# Antibody Fv variants against very-short-patch-repair endonuclease

Target, very-short-patch-repair endonuclease from Saccharopolyspora: MDGRAESIPESVLRVELNLRGLDPTSQLEVFAEGRFIARVDLAFPAERVAVEYDGHWHAGPEQFRRDEARRLRLNESGWIVIVVTNKHMQTSIDHVVSSIHEALTHRRNGSFN

Starting Fv, numbered sequentially along each chain: VH: QVQLVQSGAEVKKPGSSVKVSCKASGGSLSNDYVSWVRQAPGQGLEWMGWIFPFYGVPNYAQKFQGRVIITADESSNTAYMELNSLKSEDTAVYYCAKYDPEEIGLLIYLNRAIFNIWGQGTMVTVSS VL: DIVLTQTPLSLPVSLGDQASISCRSSQSLLKGNGYNYLHWYLQKPGQSPKLLIYKASNRFSGVPDRFSGSGSGTDFTLKISRVEAEDLGVYFCSQNYDPDLVTFGAGTKLELK

This is the structural model for those sequences.
């Protein structure tokens, strides 16, 4: 089994964002206090917003737990994590895009540090 | 859409145990946390604990530590809550609840602690 | 444990009134990602609770826009701009600042005068 399903939905998401004038950084390595936290699929580094495609829905509980632990570390490091499933990509892509816009707006309005 | 269906009402004597089931349909519990929340008649909500059904140790609220056992059976897509050494103050409706990230309004990661899916509740009456 | 104190415990209203319900936390619910981990539920008589507002101010899908949440840190408010009969019931706030520990407020009963 190759990884095309995971790559294709991630590419679709990047294109949908690009079409709407959003330019995320792909495969951003995130550090907190000098320690590696995670590599995120798509990121807005200035706003600390990560967008993760969950293509591992069927990969089983161990992968789910590793993904959850990684997302909790990102969250505790001050990142907003948006998780996009295959179902979201297939039936609600506009809602995904609007949720990303909302997170970016939240950060820009709440950027007091 | 994921639905949670709970077992029927129970009448129990003090000192006994009860085990309430929570069966999911429209989705698998294997990659989801399931919480248990109870409500005494005319009272508020009280979180009891949760489990990750396929893998992991359940986590319990301190008040219930030692009396509650939360388990899951993957093959039947069912979570269970067992409460031991029942007392009259354990008379309550018992709910299972979970976070379902497939709901359109919940893309921001906050699993296990936002309950957008609830079972119908199971009344457990403890009386002599 | 984080204690949530709701006021009032009972709120008699007439239909069409504005209603306001307070939830005060014993410690800040604001995380480094800029979100407050405070949620609101409505329980109508004889029914399971239903999610209304998550992360202090975000309406869940299908919740009417007459419901709004506000606040940050320790002090949160749920407002109903024009009470309708279907809004009667008990309102609970909940928190999950620690994702492994959930607590609820005692509830506010919204009822007709």
């Amino acid at each position: 089994m190759d990884g095309r399903a995971e790559s294709i939905p991630e590419s679709v998401l990047r294109v949908e964002l690009n079409l709407r004038g959003l330019d995320p950084t792909s495969q951003l390595e995130v550090f907190a206090e000098g320690r590696f936290i995670a590599r995120v699929d798509l990121a807005f580094p200035a706003e600390r917003v990560a967008v993760e495609y969950d293509g591992h829905w069927h990969a089983g509980p161990e992968q789910f737990r590793r993904d959850e632990a990684r997302r909790l570390r990102l969250n505790e490091s001050g990142w907003i994590v948006i998780v996009v499933t295959n179902k979201h990509m297939q039936t609600s892509i506009d809602h995904v895009v609007s949720s990303i816009h909302e997170a970016l707006t939240h950060r820009r309005n709440g950027s007091f540090n | 859409q994921v639905q949670l269906v709970q077992s029927g009402a129970e009448v129990k004597k003090p000192g006994s145990s009860v085990k309430v089931s929570c069966k999911a349909s429209g989705g698998s519990l294997s990659n989801d946390y399931v919480s248990w929340v109870r409500q005494a008649p005319g009272q508020g909500l009280e979180w009891m604990g949760w489990i990750f059904p396929f893998y992991g140790v359940p986590n319990y609220a301190q008040k219930f530590q030692g009396r509650v056992i939360i388990t899951a059976d993957e093959s039947s897509n069912t979570a269970y809550m067992e409460l031991n050494s029942l007392k009259s103050e354990d008379t309550a409706v018992y709910y299972c609840a979970k976070y379902d990230p497939e709901e359109i309004g919940l893309l921001i990661y906050l699993n296990r602690a936002i309950f957008n899916i609830w079972g119908q509740g199971t009344m457990v009456t403890v009386s002599s | 444990d984080i204690v949530l104190t709701q006021t009032p415990l009972s709120l008699p209203v007439s239909l069409g009134d504005q209603a306001s319900i307070s939830c005060r936390s014993s410690q800040s619910l604001l995380k480094g990602n800029g979100y407050n981990y405070l949620h609101w539920y409505l329980q109508k008589p004889g029914q399971s609770p239903k999610l209304l507002i998550y992360k202090a101010s975000n309406r869940f899908s299908g919740v009417p826009d007459r419901f709004s949440g506000s606040g940050s840190g320790t002090d949160f408010t749920l407002k109903i701009s024009r009470v309708e009969a279907e809004d009667l019931g008990v309102y609970f706030c909940s928190q999950n600042y620690d994702p492994d520990l959930v607590t609820f407020g005692a509830g506010t009963k919204l009822e007709l005068k």

All structures and binding effects described here were computed, and none was measured.

## The heavy-chain loops and CDR-L1

The first variant combined VH Y55→F, VH E102→G and VL Y35→W, and the calculation disfavored it. Originally, VH Y55 lay against target R65, VH E102 grazed the surface, and VL Y35 rested on target I80 and H106. The variant could not be placed reliably, so no single mutation could be blamed. The starting design remained the template.

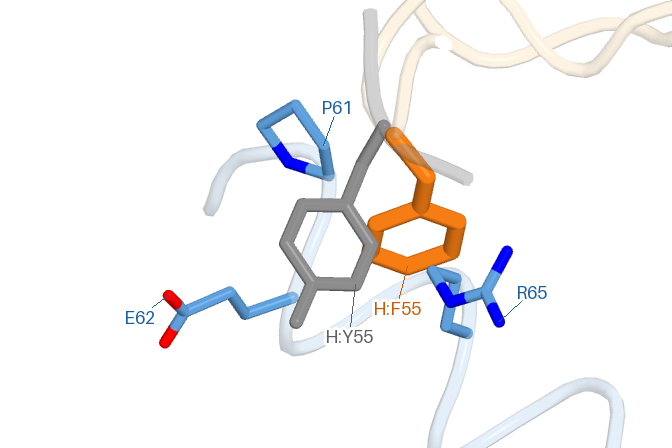
VH Y55→F overlaid on the earlier pose near target P61, E62 and R65, with the old side chain gray, the new one orange and target residues blue. These views use one predicted model apiece and draw its polar contacts as dashes; the text goes by what most predictions agree on, which may be fewer bonds.

VH E103→R with VH A113→F left predicted binding essentially unchanged. Of these CDR-H3 residues, only E103 had brushed the target, at H88, and neither replacement made a lasting contact. Elsewhere, VH L106 reached target S99 while VH R112 lost its salt bridge to target E68. The template stayed as it was.

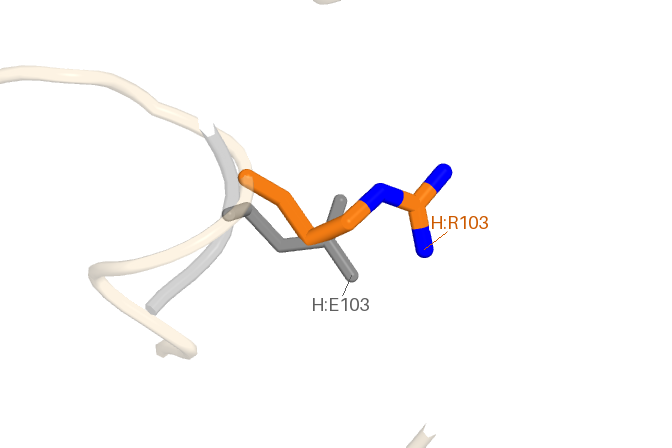
VH E103→R, with the old binder overlaid on the new pose and no target residue near enough to draw.

With VH Y55→W and VH N111→D, predicted binding improved. In CDR-H2, the tryptophan left target R65 and spread over H56, A59, G60, P61 and F64, a loop and helix start that plausibly suit a broad ring. VH N111 had only skimmed target E68, and the aspartate held no contact. New hydrogen bonds also joined VH E102 to target H95 and the VL N33 backbone to target H106. Neither mutation could be credited alone, and both entered the template.

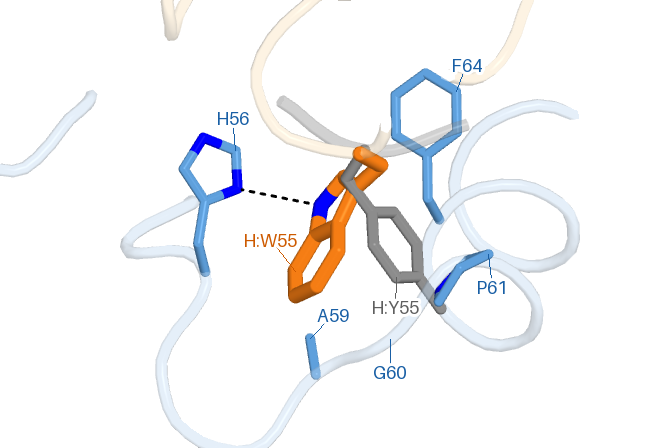
VH Y55→W beside target H56, A59, G60, P61 and F64, with the old binder overlaid on the new pose.

The calculation favored the combination of VH F52→S, VH Y109→F and VL N33→T. The small serine kept contact with target F64 but gave up H56. VH F109, in CDR-H3, lost the tyrosine's hydrogen bond to target E68 while staying lodged between a helix (E68, R71, L72) and a strand (V81, V83). VL T33 preserved the asparagine's contacts, and nearby VL K31 gained a hydrogen bond to target N75. The contacts did not clearly explain the gain. All three mutations were carried forward.

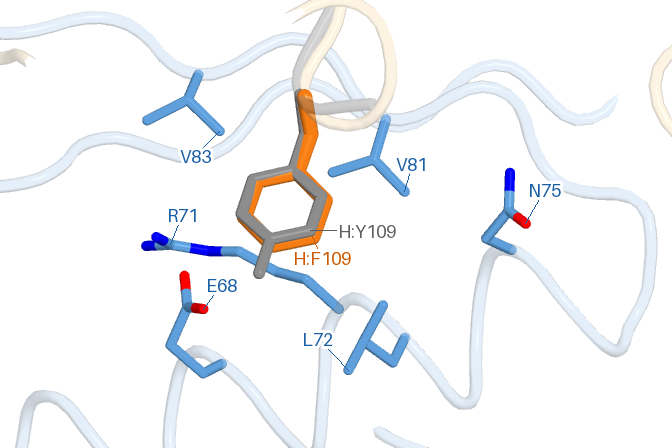
VH Y109→F among target E68, R71, L72, N75, V81 and V83.

Pairing VH G105→P with VL T33→I reduced predicted binding. The proline retained the glycine's backbone hydrogen bonds to target H95 and S99, and the isoleucine added target G78 and W79 to its existing contact with I80. However, VL K31 lost its bond to target N75 and VL Y35 came off I80. Extra bulk may have displaced these CDR-L1 neighbors, though the proline could also have been responsible. Both were dropped.

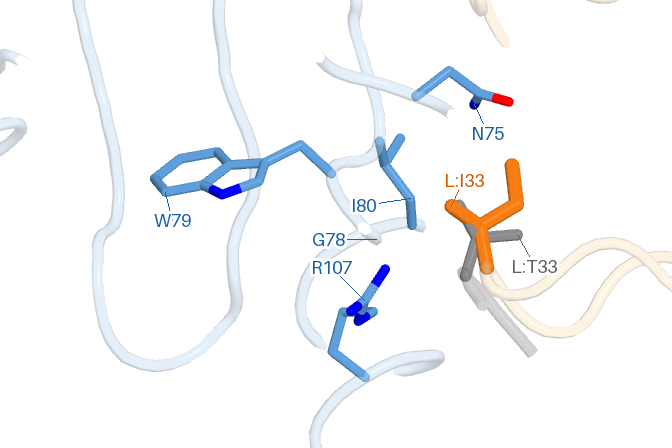
VL T33→I near target N75, G78, W79, I80 and R107.

## The helices, the strand and the H56 loop

Restoring two tyrosines, VH W55→Y and VH F109→Y, was disfavored by the calculation. VH Y55 formed a hydrogen bond to target D54 but no longer covered A59 and G60. VH Y109 regained its bond to target E68, while VH Y33 stopped leaning on that glutamate. Added hydrogen bonds did not make a better model here, and the template was retained.

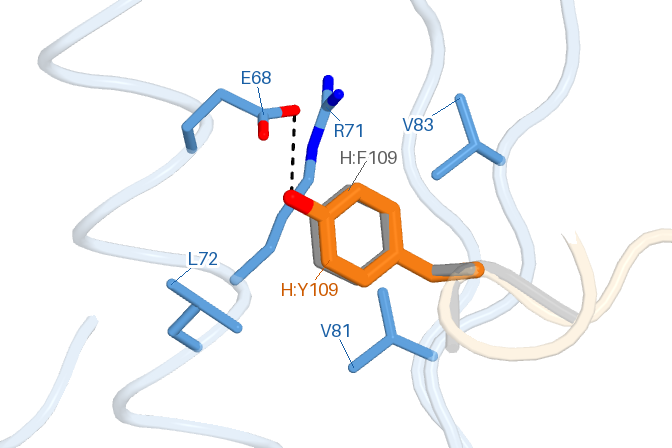
VH F109→Y with target E68, R71, L72, V81 and V83.

Predicted binding fell sharply with VH N31→T and VH L107→G. The CDR-H1 threonine lost the asparagine's contact with target T85. VH L107 had nestled against target H88, H95, V96 and S99 and paired its backbone with V83, whereas glycine merely grazed the strand. VH L106 took over some of those contacts without rescuing the variant. Removing a hydrophobic anchor and loosening the backbone was the likelier cause, although the mutations were not separated. Neither was kept.

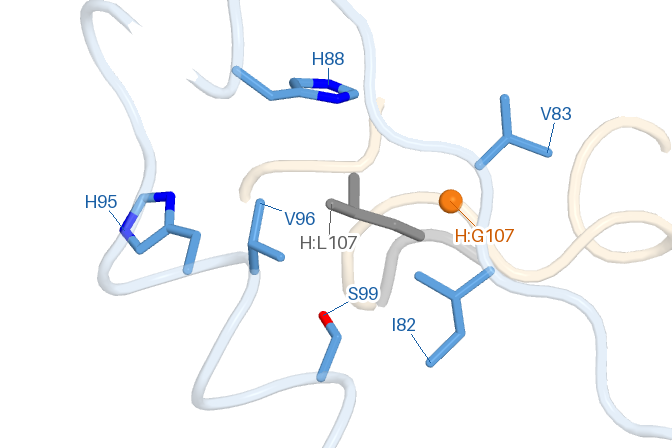
VH L107→G near target I82, V83, H88, H95, V96 and S99.

VH L106→N alone made no appreciable difference to predicted binding. The leucine had lain against target E102, and the asparagine only brushed that helix. This suggested a peripheral position where hydrophobic bulk mattered little. Leucine stayed.

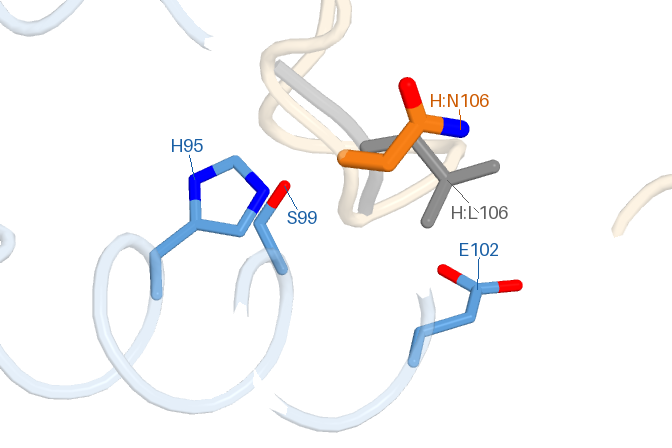
VH L106→N beside target H95, S99 and E102.

Tried by itself, VH W55→Y left predicted binding about the same. Tyrosine still covered target H56, A59 and F64, trading contact with G60 for a hydrogen bond to D54. The earlier loss with both tyrosines therefore probably came from VH Y109 or from the combination. The template kept tryptophan.

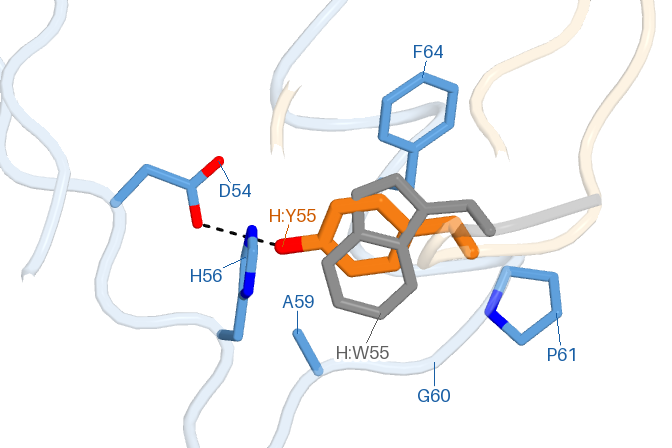
VH W55→Y with target D54, H56, A59, G60, P61 and F64.

The calculation was indifferent to VH V57→E. Like valine, the CDR-H2 glutamate lay against target P61, F64 and R65, and it added a salt bridge to R65. The cost of stripping water from the charges may have offset that attraction. It was not adopted.

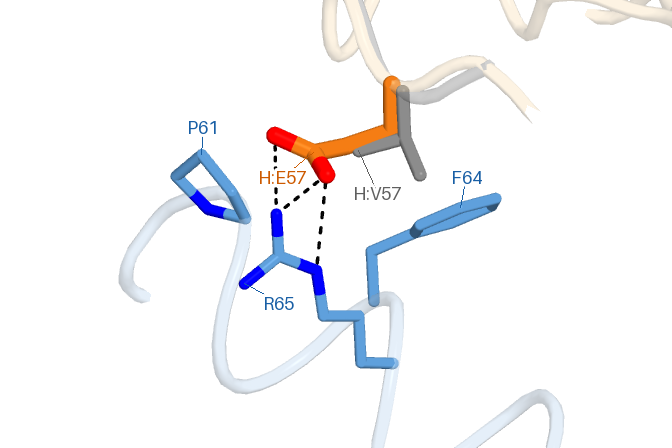
VH V57→E next to target P61, F64 and R65.

For VH F54→H, predicted binding was effectively unchanged. The ring's contact moved from target H56 to W57, apparently an even exchange along the same loop. Phenylalanine remained in the template.

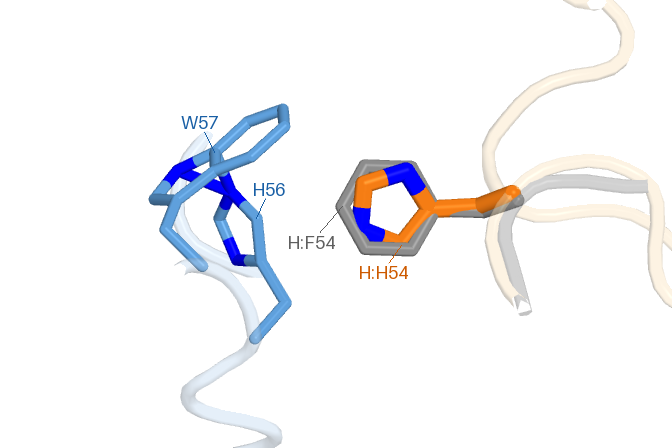
VH F54→H near target H56 and W57.

VH F109→W improved predicted binding. The indole kept the phenylalanine's packing on target E68, R71, L72, V81 and V83 and its backbone pairing with V81. It also donated a hydrogen bond to E68, although VH L110 lost contact with target N75. Tyrosine had bonded to E68 too, so the advantage probably lay in the larger ring's fit or the geometry of its bond. This variant became the template.

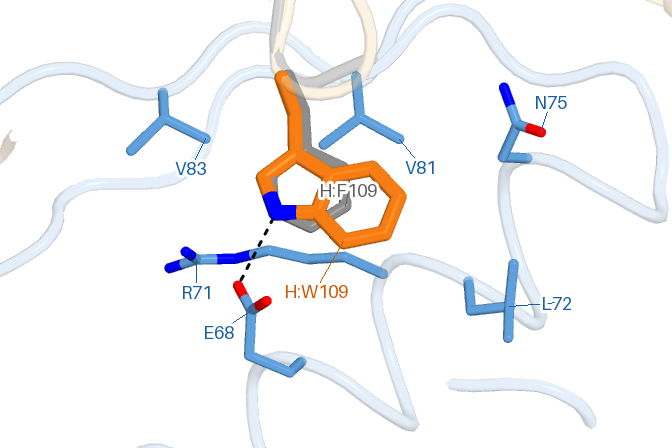
VH F109→W among target E68, R71, L72, N75, V81 and V83.

## Around target I80, E68 and the H56 loop

Predicted binding held steady with VL Y35→F. Both rings rested on target I80 and H106, suggesting that the hydroxyl contributed little. Tyrosine was left in place.

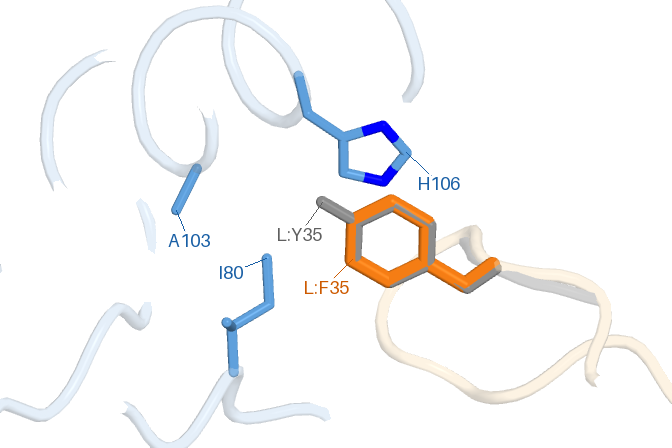
VL Y35→F beside target I80, A103 and H106.

A variant carrying VH Y33→L, VH R112→W and VL T33→S was disfavored by the calculation. VH Y33 had touched target F64 and hydrogen-bonded to E68, and VH R112 had formed a salt bridge with the same glutamate. Neither replacement engaged the target consistently. VL S33 kept the threonine's contacts and added a backbone bond to target R107. Depriving E68 of polar partners seemed the most plausible cause, and the variant was set aside.

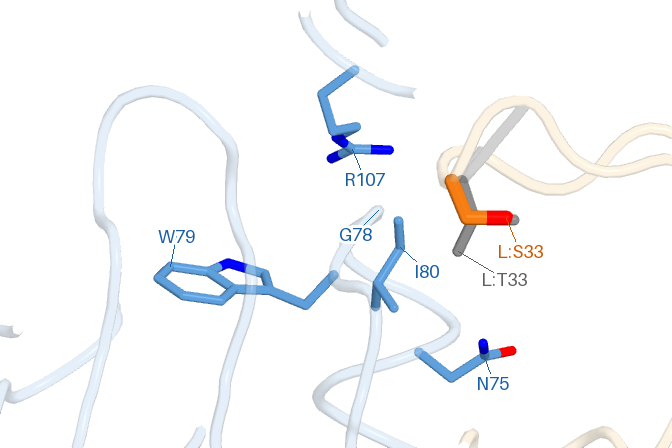
VL T33→S near target N75, G78, W79, I80 and R107.

VH W109→N greatly reduced predicted binding. Asparagine retained the backbone pairing and packing with target V81 and found a hydrogen bond to N75, but it lost E68, R71, L72 and V83. A small polar side chain presumably left the space between helix and strand unfilled. The template kept its tryptophan.

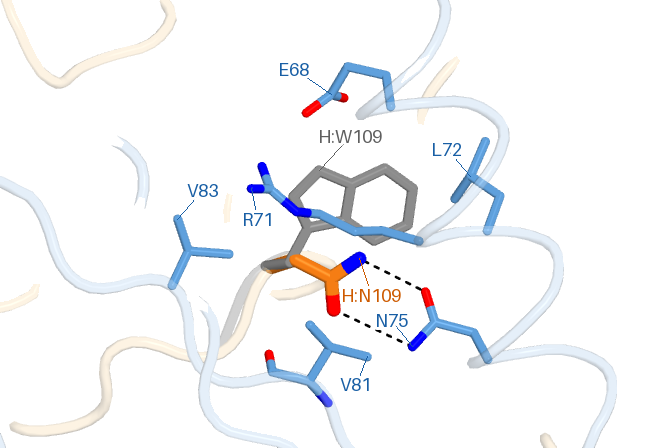
VH W109→N with target E68, R71, L72, N75, V81 and V83.

VH W55→Y, now alongside VH W109, left predicted binding much as it was. Tyrosine again bonded to target D54 and gave up G60, suggesting that either ring served this site. The template was unaltered.

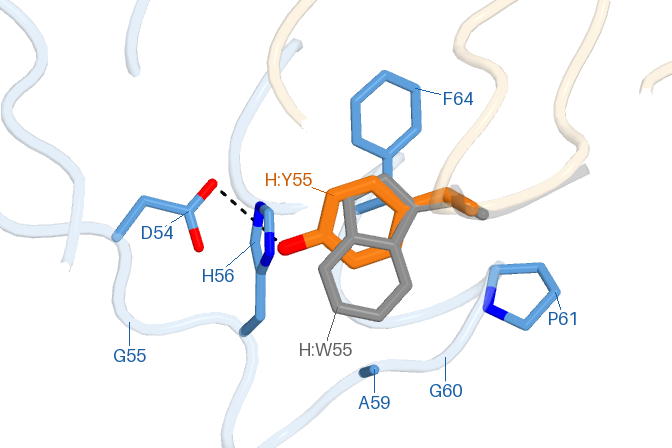
VH W55→Y near target D54, G55, H56, A59, G60, P61 and F64.

Combining VH F54→H with VH I108→P lowered predicted binding. The histidine moved from target H56 to W57 and bonded to its backbone, while proline still touched target I80 as isoleucine had. However, VH L107 lost its backbone pairing with target V83, VH G105 its bond to H95, and VH W50 its contact with F64. Since the histidine alone had been neutral in an earlier template, proline probably distorted the CDR-H3 backbone. Neither mutation was retained.

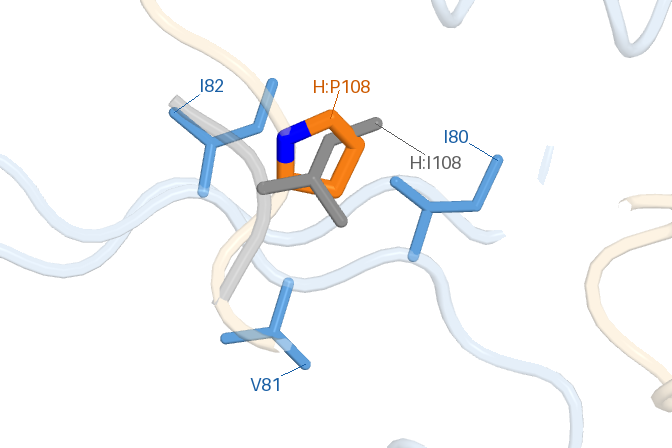
VH I108→P along target I80, V81 and I82.

## What this target wants from a binder

The best design carried VH F52→S, Y55→W, Y109→W and N111→D, plus VL N33→T. Its modelled interface was confident, and its predicted binding was far better than the start's.

Best design: VH: QVQLVQSGAEVKKPGSSVKVSCKASGGSLSNDYVSWVRQAPGQGLEWMGWISPFWGVPNYAQKFQGRVIITADESSNTAYMELNSLKSEDTAVYYCAKYDPEEIGLLIWLDRAIFNIWGQGTMVTVSS VL: DIVLTQTPLSLPVSLGDQASISCRSSQSLLKGTGYNYLHWYLQKPGQSPKLLIYKASNRFSGVPDRFSGSGSGTDFTLKISRVEAEDLGVYFCSQNYDPDLVTFGAGTKLELK

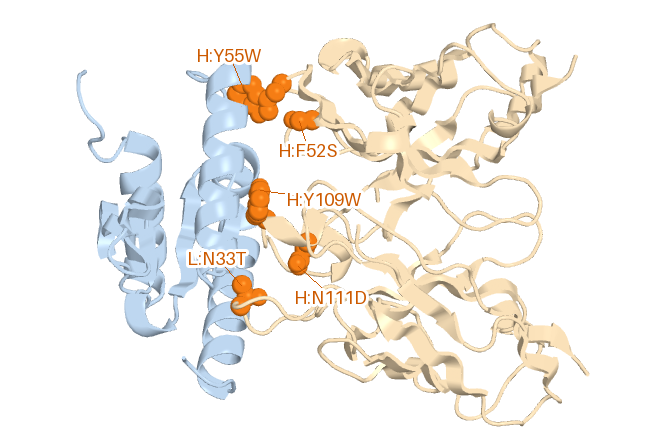
The whole final complex, with the target pale blue, the binder pale orange and side chains differing from the start as orange spheres.

The predictions favored a CDR-H3 that paired its backbone with target V81 and V83 and anchored itself with bulky side chains. The clearest preference was for a large aromatic at VH 109, ideally tryptophan, between that strand and the E68–L72 helix. Evidence from combined mutations also supported leucine at VH 107, against target H88, H95 and V96, and polar partners for target E68 at VH Y33 and R112.

Around this core, tryptophan or tyrosine at VH 55 covered the target's H56 loop and F64, while tyrosine or phenylalanine at VL 35 covered I80 and H106. VH 54, 57 and 106 tolerated the polar replacements tried, without predicted gain.

The calculations argued against shrinking VH 109 and, less directly, against glycine at VH 107, proline at VH 105 or 108, and removing E68's partners. An extra hydrogen bond or salt bridge was not by itself a reliable route to better predicted binding.